Interviewer: The target is a hemerythrin-like domain-containing protein from the Sinorhizobium/Ensifer group: MQQQFSEHHELGQAYRELLSLCDRLETLADSIPRRIDLTSCRVIMTELPEKLRRVHALEEKILFPAVEDRRATDDRDALIARLRAEHDQDERAAAELVHVLKAVLDNRASLSWDAIGYMLRGFFETVRRHVATERLLLWRHA

The starting binder is a nanobody: QVQLQESGGGLVQAGGSLRLSCAASGSTISDNIVGWYRQAPGKQREFVAISFSVGTAYAGSVKGRFTISRDNAKNTVYLQMNSLEPEDTAVYYCNVMKVSSDYWGQGTQVTVSA

Computed backbone of the complex, before any changes:
Amino acid sequence: MQQQFSEHHELGQAYRELLSLCDRLETLADSIPRRIDLTSCRVIMTELPEKLRRVHALEEKILFPAVEDRRATDDRDALIARLRAEHDQDERAAAELVHVLKAVLDNRASLSWDAIGYMLRGFFETVRRHVATERLLLWRHA
Amino acid sequence: QVQLQESGGGLVQAGGSLRLSCAASGSTISDNIVGWYRQAPGKQREFVAISFSVGTAYAGSVKGRFTISRDNAKNTVYLQMNSLEPEDTAVYYCNVMKVSSDYWGQGTQVTVSA
């Protein structure tokens, strides 16, 4: 009981930190190509993969078991498979984004600024949606 | 090394459709950012479409008319172009972004006549 409350609090904090990075991503997307905040680029590159993996690890530890306890077996397995696939996809997207930002900082990016902007927006919009959905699942099942 | 070969370009009347293909060899591209760019004579190369892990995106001038897609089993990227206009006339290039380098095809000419 006490460990479950601590873990739910930890996941809530991890969500806030990840959403804060989404806010940085949005600011970056709004400012290119006119202005590139190099500090924000470095913060995103350093923190985004770690913060995302931490959210996913906590969700797999806390949310997936709670979903398994409350659903019919076939429906439960399909939902967990979808959530795991989303985690894998989001982690690949984060790696893609870090790679692109590194290329930008090294003055070797071949993608257009339009393409970079669309990637940034696609990423933070997707993560925000996933966090909102998974917080709702957590409240319903845990 | 990734080698990219575009095909499917040609001459088409306005309002027509074409499907471009970009076959990749030397490495799989399923986990990579892929895209299409185009260059009209005397102009800079411009963004057309990209496909990345969480979605696709299009330049405003082609949104709703063009669709990027992949067939991972064939290691191929496509650009379906519908409702073509004379201003879509350009050489179209596919692009694959790898960790160490970006790769470009040689291009395929698309010409849209009035």

Where do they meet?

Designer: On a mostly helical face of the target. The binder's CDR2 covers target residues including A93, A115, Y118, M119 and T126, while I33 in CDR1 lies against the target's E96 and M119. CDR3 reaches the target's H99 and the loop around S110, and framework residues Y37 and F47 also make contact. Numbering is sequential along each chain, with no antibody scheme. Every structure and binding effect here is computed rather than measured.

Interviewer: Would the first round, I50F with Y58M, compromise the binder's hold?

Designer: Yes, the predicted hold weakens. In CDR2, I50 rests on the target's A115, and Y58 grazes its Y118. The variant has no reliable pose. Phenylalanine may crowd the site, but neither substitution is isolated. The starting design remains the parent, the best so far.

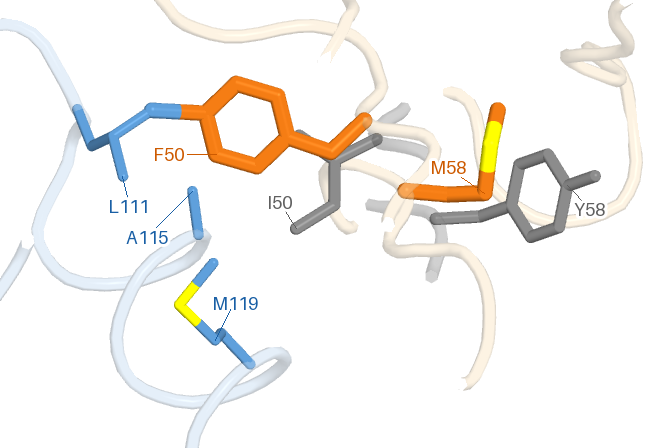
I50F and Y58M, with old side chains gray, new ones orange and target residues L111, A115 and M119 blue. These views use one predicted model apiece and draw its polar contacts as dashes; the text follows the consensus of the predictions, so the two can differ.

Interviewer: Is Y58I with S100L an upgrade or a downgrade?

Designer: A predicted downgrade. Y58 only brushes the target's Y118, as S100 in CDR3 does its H99. The variant cannot be placed with confidence, and those faint contacts don't explain the loss.

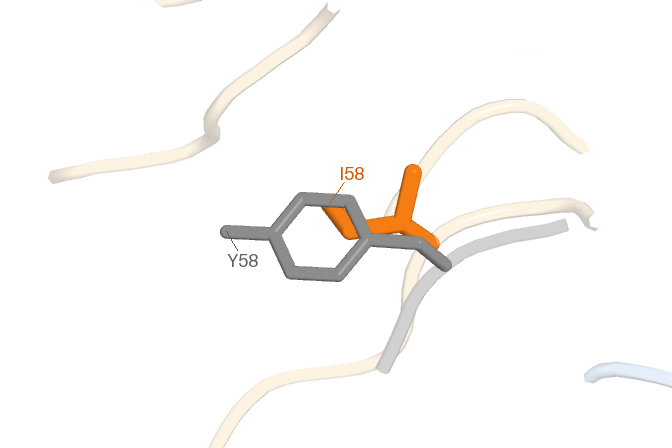
Y58I, with no target residue close enough to draw.

Interviewer: Is N32R with F52L bad news for binding?

Designer: Yes, binding is expected to suffer. N32 in CDR1 skims the target's E96, and F52 in CDR2 covers its M119 and G122. Arginine could in principle pair with that glutamate, but no dependable pose emerges to show it.

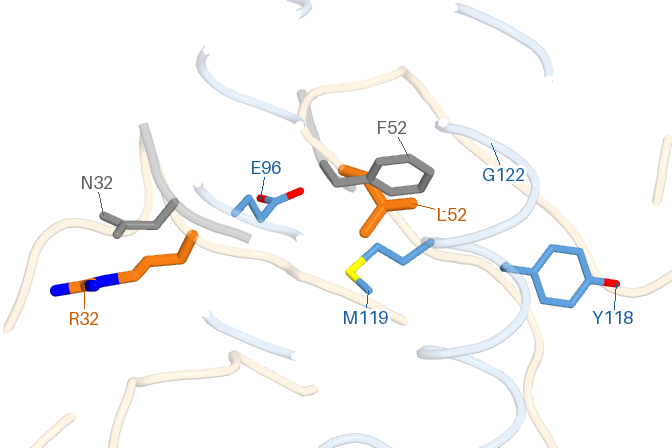
N32R and F52L beside target residues E96, Y118, M119 and G122.

Interviewer: Could I33E boost affinity?

Designer: No, it reduces predicted binding. I33 lies against the target's E96 and M119, and the variant's placement is uncertain. I infer that glutamate sacrifices nonpolar packing and brings one negative charge close to another.

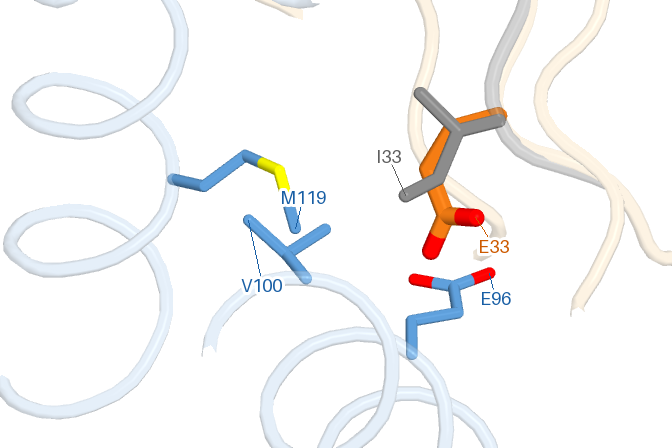
I33E laid onto the parent's pose, with target residues E96, V100 and M119.

Interviewer: Does V54L reduce binding?

Designer: No, predicted binding increases. Valine at this CDR2 position touches the target's T126, whereas leucine reaches its Q89, A93 and F123. The longer nonpolar side chain seems to bridge the neighbouring helices better. This variant becomes the parent.

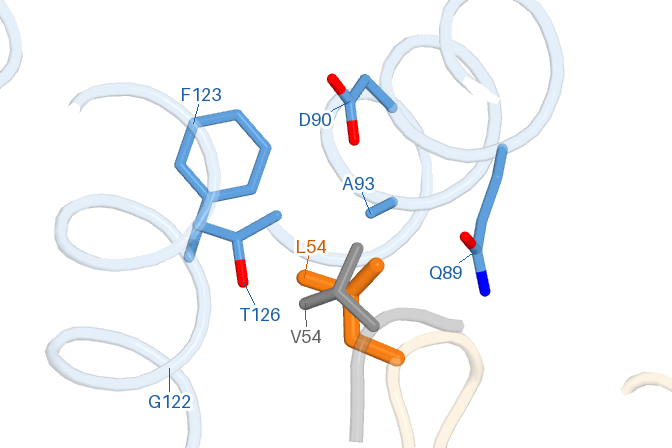
V54L among target residues Q89, A93, F123 and T126.

Interviewer: Would S53L with D102S loosen the hold?

Designer: No, the modelled hold tightens greatly. In CDR2, L53 gives up serine's side-chain hydrogen bond to the target's E96, keeps the backbone one, and packs against the target's Q89, R92 and A93. Even glutamine and arginine offer carbon-rich stems for a leucine to lean on. In CDR3, S102 loses aspartate's packing against the target's S110 but still hydrogen bonds to it, and V99 gains a backbone hydrogen bond to the target's R108. Either substitution could drive the gain, and both enter the parent.

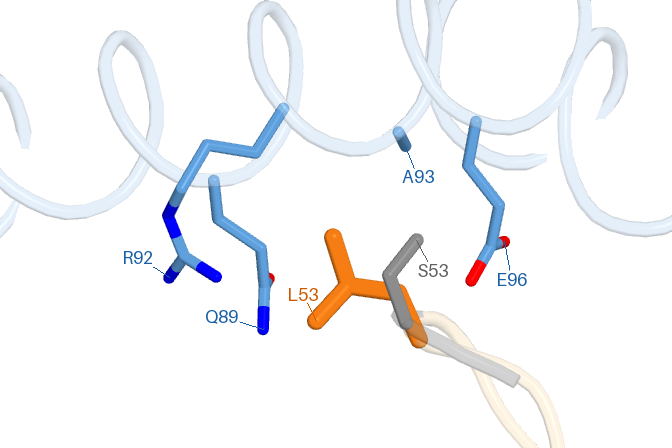
S53L beside target residues Q89, R92, A93 and E96.

Interviewer: Is I33M with F52Y a step up or down?

Designer: A long step down in predicted binding. In this parent, I33 meets the target's E96, L111 and M119, and F52 also leans on M119. The variant has no trustworthy pose. A more flexible chain or an added hydroxyl might disturb that cluster.

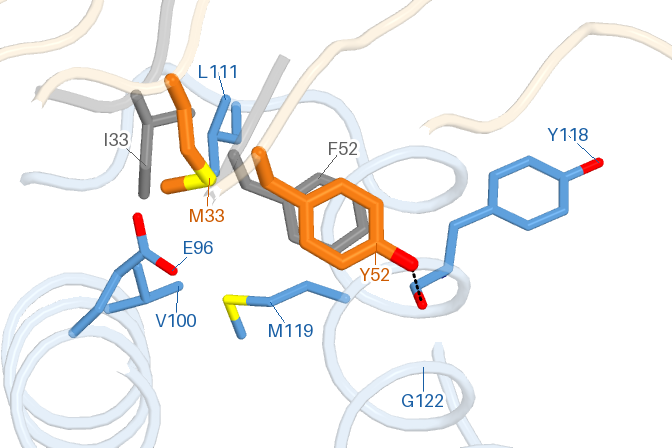
I33M and F52Y with target residues E96, L111, Y118 and M119.

Interviewer: Does F52H with N95F spell trouble?

Designer: Yes, computed binding falls sharply. Histidine keeps phenylalanine's contact with the target's M119. In CDR3, N95 hardly reaches the target's S110 and L111, while F95 settles against L111. The binder's Y37 adds a hydrogen bond to the target's S112, and its M97 gains contact with the target's H99. These gains don't explain the fall, though histidine may be too polar beside methionine.

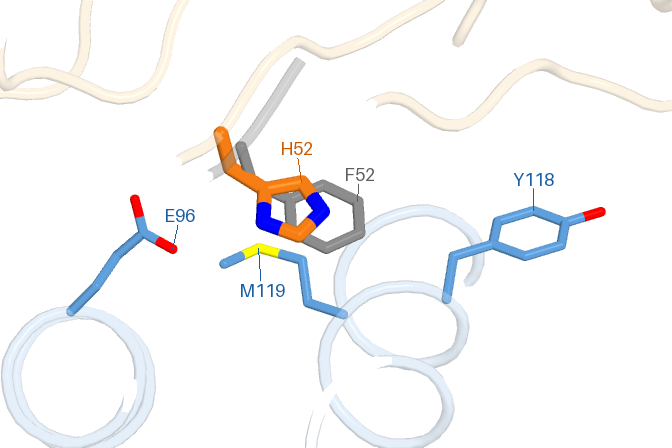
F52H near target residues E96, Y118 and M119.

Interviewer: Could F52N with S102Q strengthen binding?

Designer: No, predicted binding is far weaker. The parent has F52 against the target's M119 and S102 bonded to its S110, and the variant has no reliable placement. Asparagine probably replaces a broad nonpolar ring poorly, but the longer glutamine could also contribute.

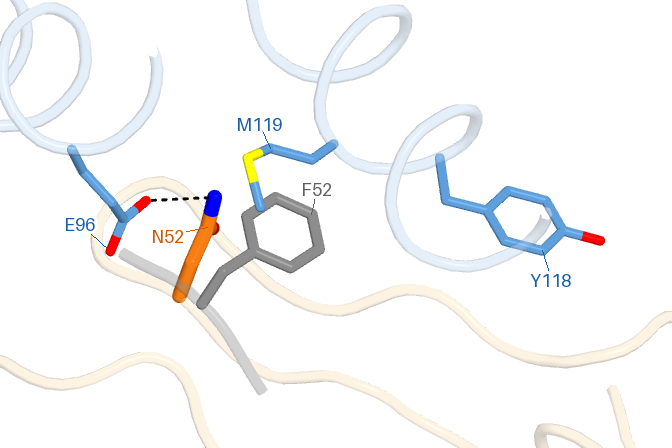
F52N near target residues E96, Y118 and M119.

Interviewer: Does F52L with L54Y reduce binding?

Designer: Yes, a large reduction is predicted. F52 covers the target's M119, and L54 now nestles among its Q89, A93, F123 and T126. The new contacts are uncertain. Tyrosine may be too bulky there, although F52L also features in an earlier losing pair.

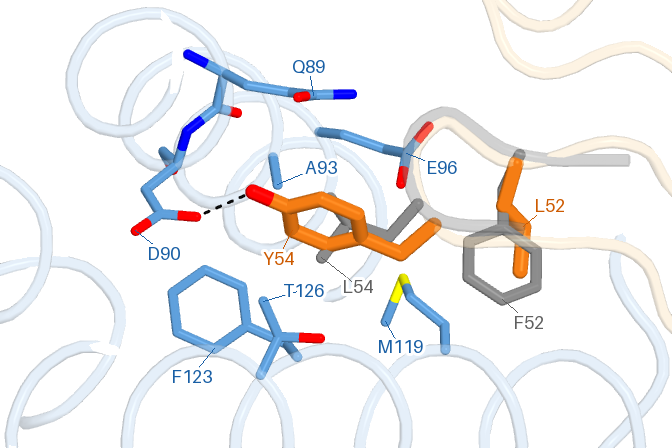
F52L and L54Y with target residues Q89, A93, M119, F123 and T126.

Interviewer: Would I50T with L54P compromise the hold?

Designer: Yes, severely in the prediction. I50 now spans the target's L111, A115 and M119, with L54 still seated between the helices. No convincing pose emerges for the variant. Threonine brings a hydroxyl to a nonpolar patch, while proline shortens the reach and constrains the backbone, so either might hurt.

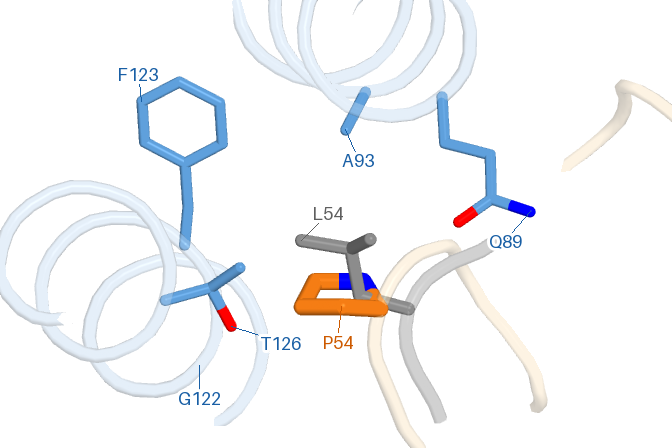
L54P among target residues Q89, A93, F123 and T126.

Interviewer: Is A57G with M97V an upgrade or a downgrade?

Designer: A predicted upgrade. In CDR2, alanine rests on the target's Y118, which glycine merely grazes. In CDR3, valine keeps methionine's contact with the target's L111 but gives up its V100. Elsewhere, the binder's F47 gains the target's S112 and its F52 gains the target's Y118, while V99 loses its backbone bond to the target's R108. Smaller residues may let the aromatic rings settle closer. Both substitutions join the parent and share the credit.

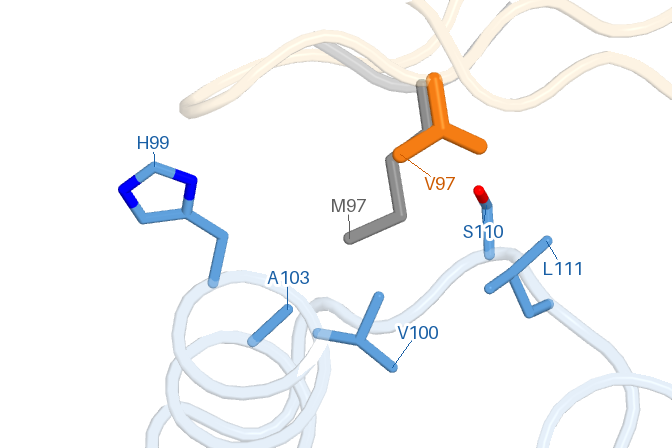
M97V beside target residues H99, V100, S110 and L111.

Interviewer: Is I33Q with V99L bad news?

Designer: Yes, modelled binding suffers badly. Q33 hydrogen bonds to the target's E96 but loses isoleucine's contacts with its L111 and M119. V99 touches the target's H99, whereas L99 finds no lasting partner. The binder's I50 also loses the target's M119, and L53 loses the target's Q89 and the backbone bond to E96. The new hydrogen bond apparently cannot repay those losses.

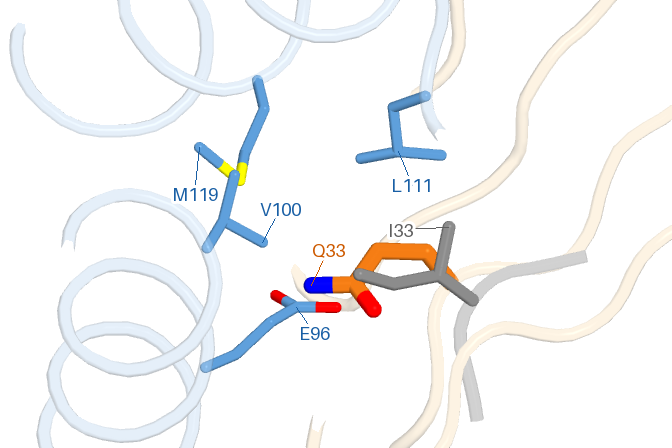
I33Q with target residues E96, V100, L111 and M119.

Interviewer: Could I33F with F52M boost affinity?

Designer: No, predicted affinity drops steeply. F33 keeps isoleucine's partners and adds the target's V100, while M52 retains the target's Y118 and M119. But the framework shifts: F47 loses the target's S112 and A115, and Y37 trades its bond to the S112 backbone for one to the side chain. Changing shapes at the centre may unseat the framework, even with nonpolar replacements.

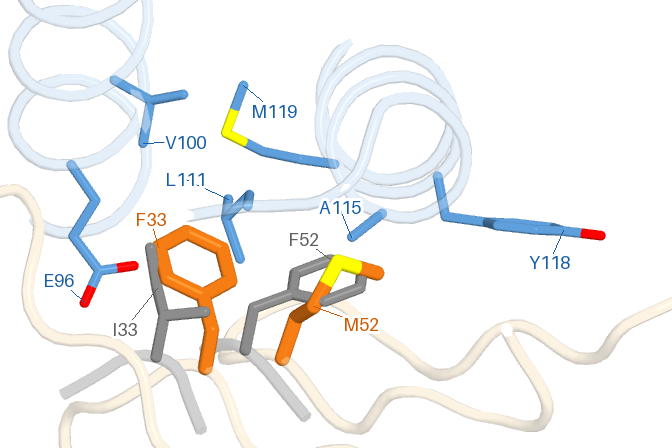
I33F and F52M with target residues E96, V100, L111, Y118 and M119.

Interviewer: Does L53I with G57K reduce binding?

Designer: Yes, greatly, by the prediction. I53 keeps the target's R92 and A93 and the backbone bond, but leans on its E96 instead of Q89. K57 presses on the target's Y118, which glycine only brushes. Meanwhile the binder's F52 loses Y118, and its F47 loses the target's S112 and D114. Lysine may displace those rings, though this round cannot separate its effect from isoleucine's.

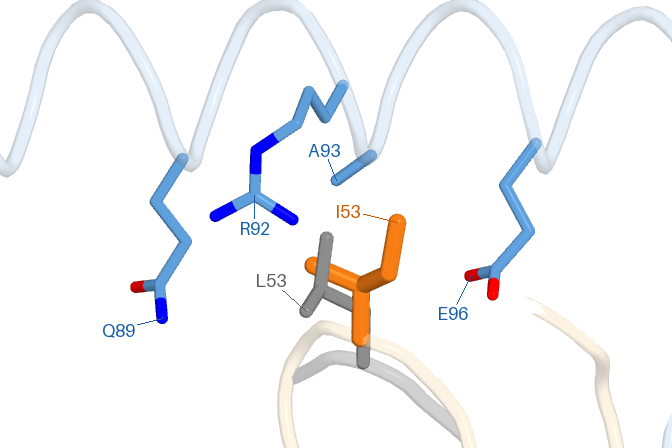
L53I beside target residues Q89, R92, A93 and E96.

Interviewer: Would I50V compromise the hold?

Designer: Yes, the expected hold is weaker. Isoleucine reaches the target's L111, A115 and M119, and valine keeps only A115. The binder's I33 also loses M119, although its F52 picks up the target's E96 and A115. Removing a single carbon seems to leave this patch underfilled.

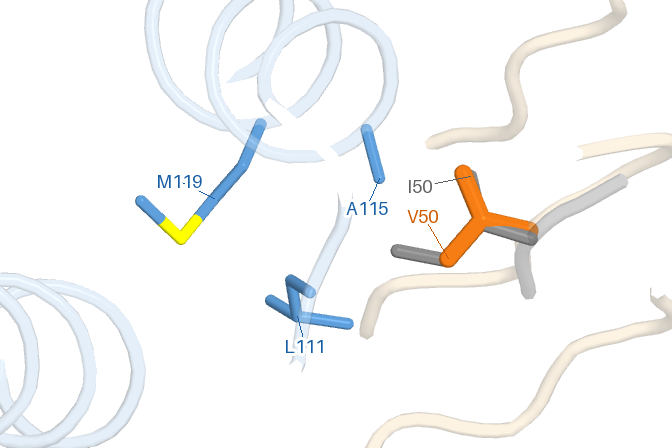
I50V with target residues L111, A115 and M119.

Interviewer: Which design comes out best overall?

Designer: The one carrying S53L, V54L, A57G, M97V and D102S. It has a confidently modelled interface and is predicted to bind far better than the start: QVQLQESGGGLVQAGGSLRLSCAASGSTISDNIVGWYRQAPGKQREFVAISFLLGTGYAGSVKGRFTISRDNAKNTVYLQMNSLEPEDTAVYYCNVVKVSSSYWGQGTQVTVSA

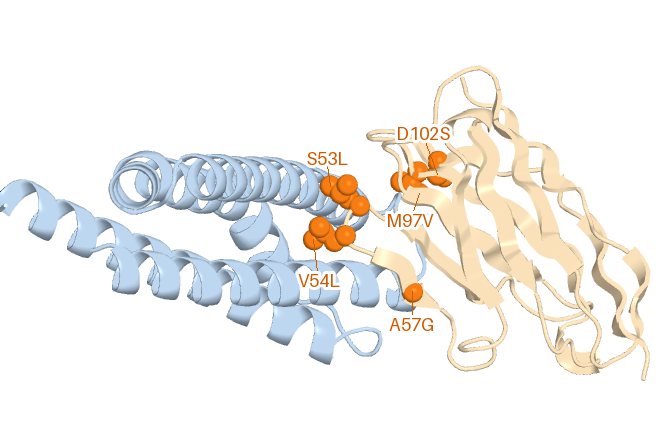
The whole final complex, with the target pale blue, the binder pale orange and side chains that differ from the start as orange spheres.

Interviewer: So what does this target want from a binder?

Designer: The predictions favor closely fitted nonpolar side chains. Isoleucines at binder positions 33 and 50 cover the target's L111 and M119, and each has support from a lone substitution. Phenylalanine at 52 covers the target's Y118 and M119. Every variant replacing it fares worse, though always with a second substitution. Leucines at 53 and 54 suit the helical surface around the target's A93, with the cleaner evidence for 54.

Around that core, the favored binder keeps Y37 and F47 against the target's S112, V99 on its H99, and a backbone hydrogen bond between Y58 and the target's Y118. It has glycine at 57, valine at 97 and a small hydrogen-bonding serine at 102, all arriving in paired changes.

The predictions argue against a negative charge at 33 or a shorter side chain at 50 and, less directly, against polar residues at 52, tyrosine or proline at 54, and a long side chain at 57. They also caution against chasing a new contact at the cost of the packing around it.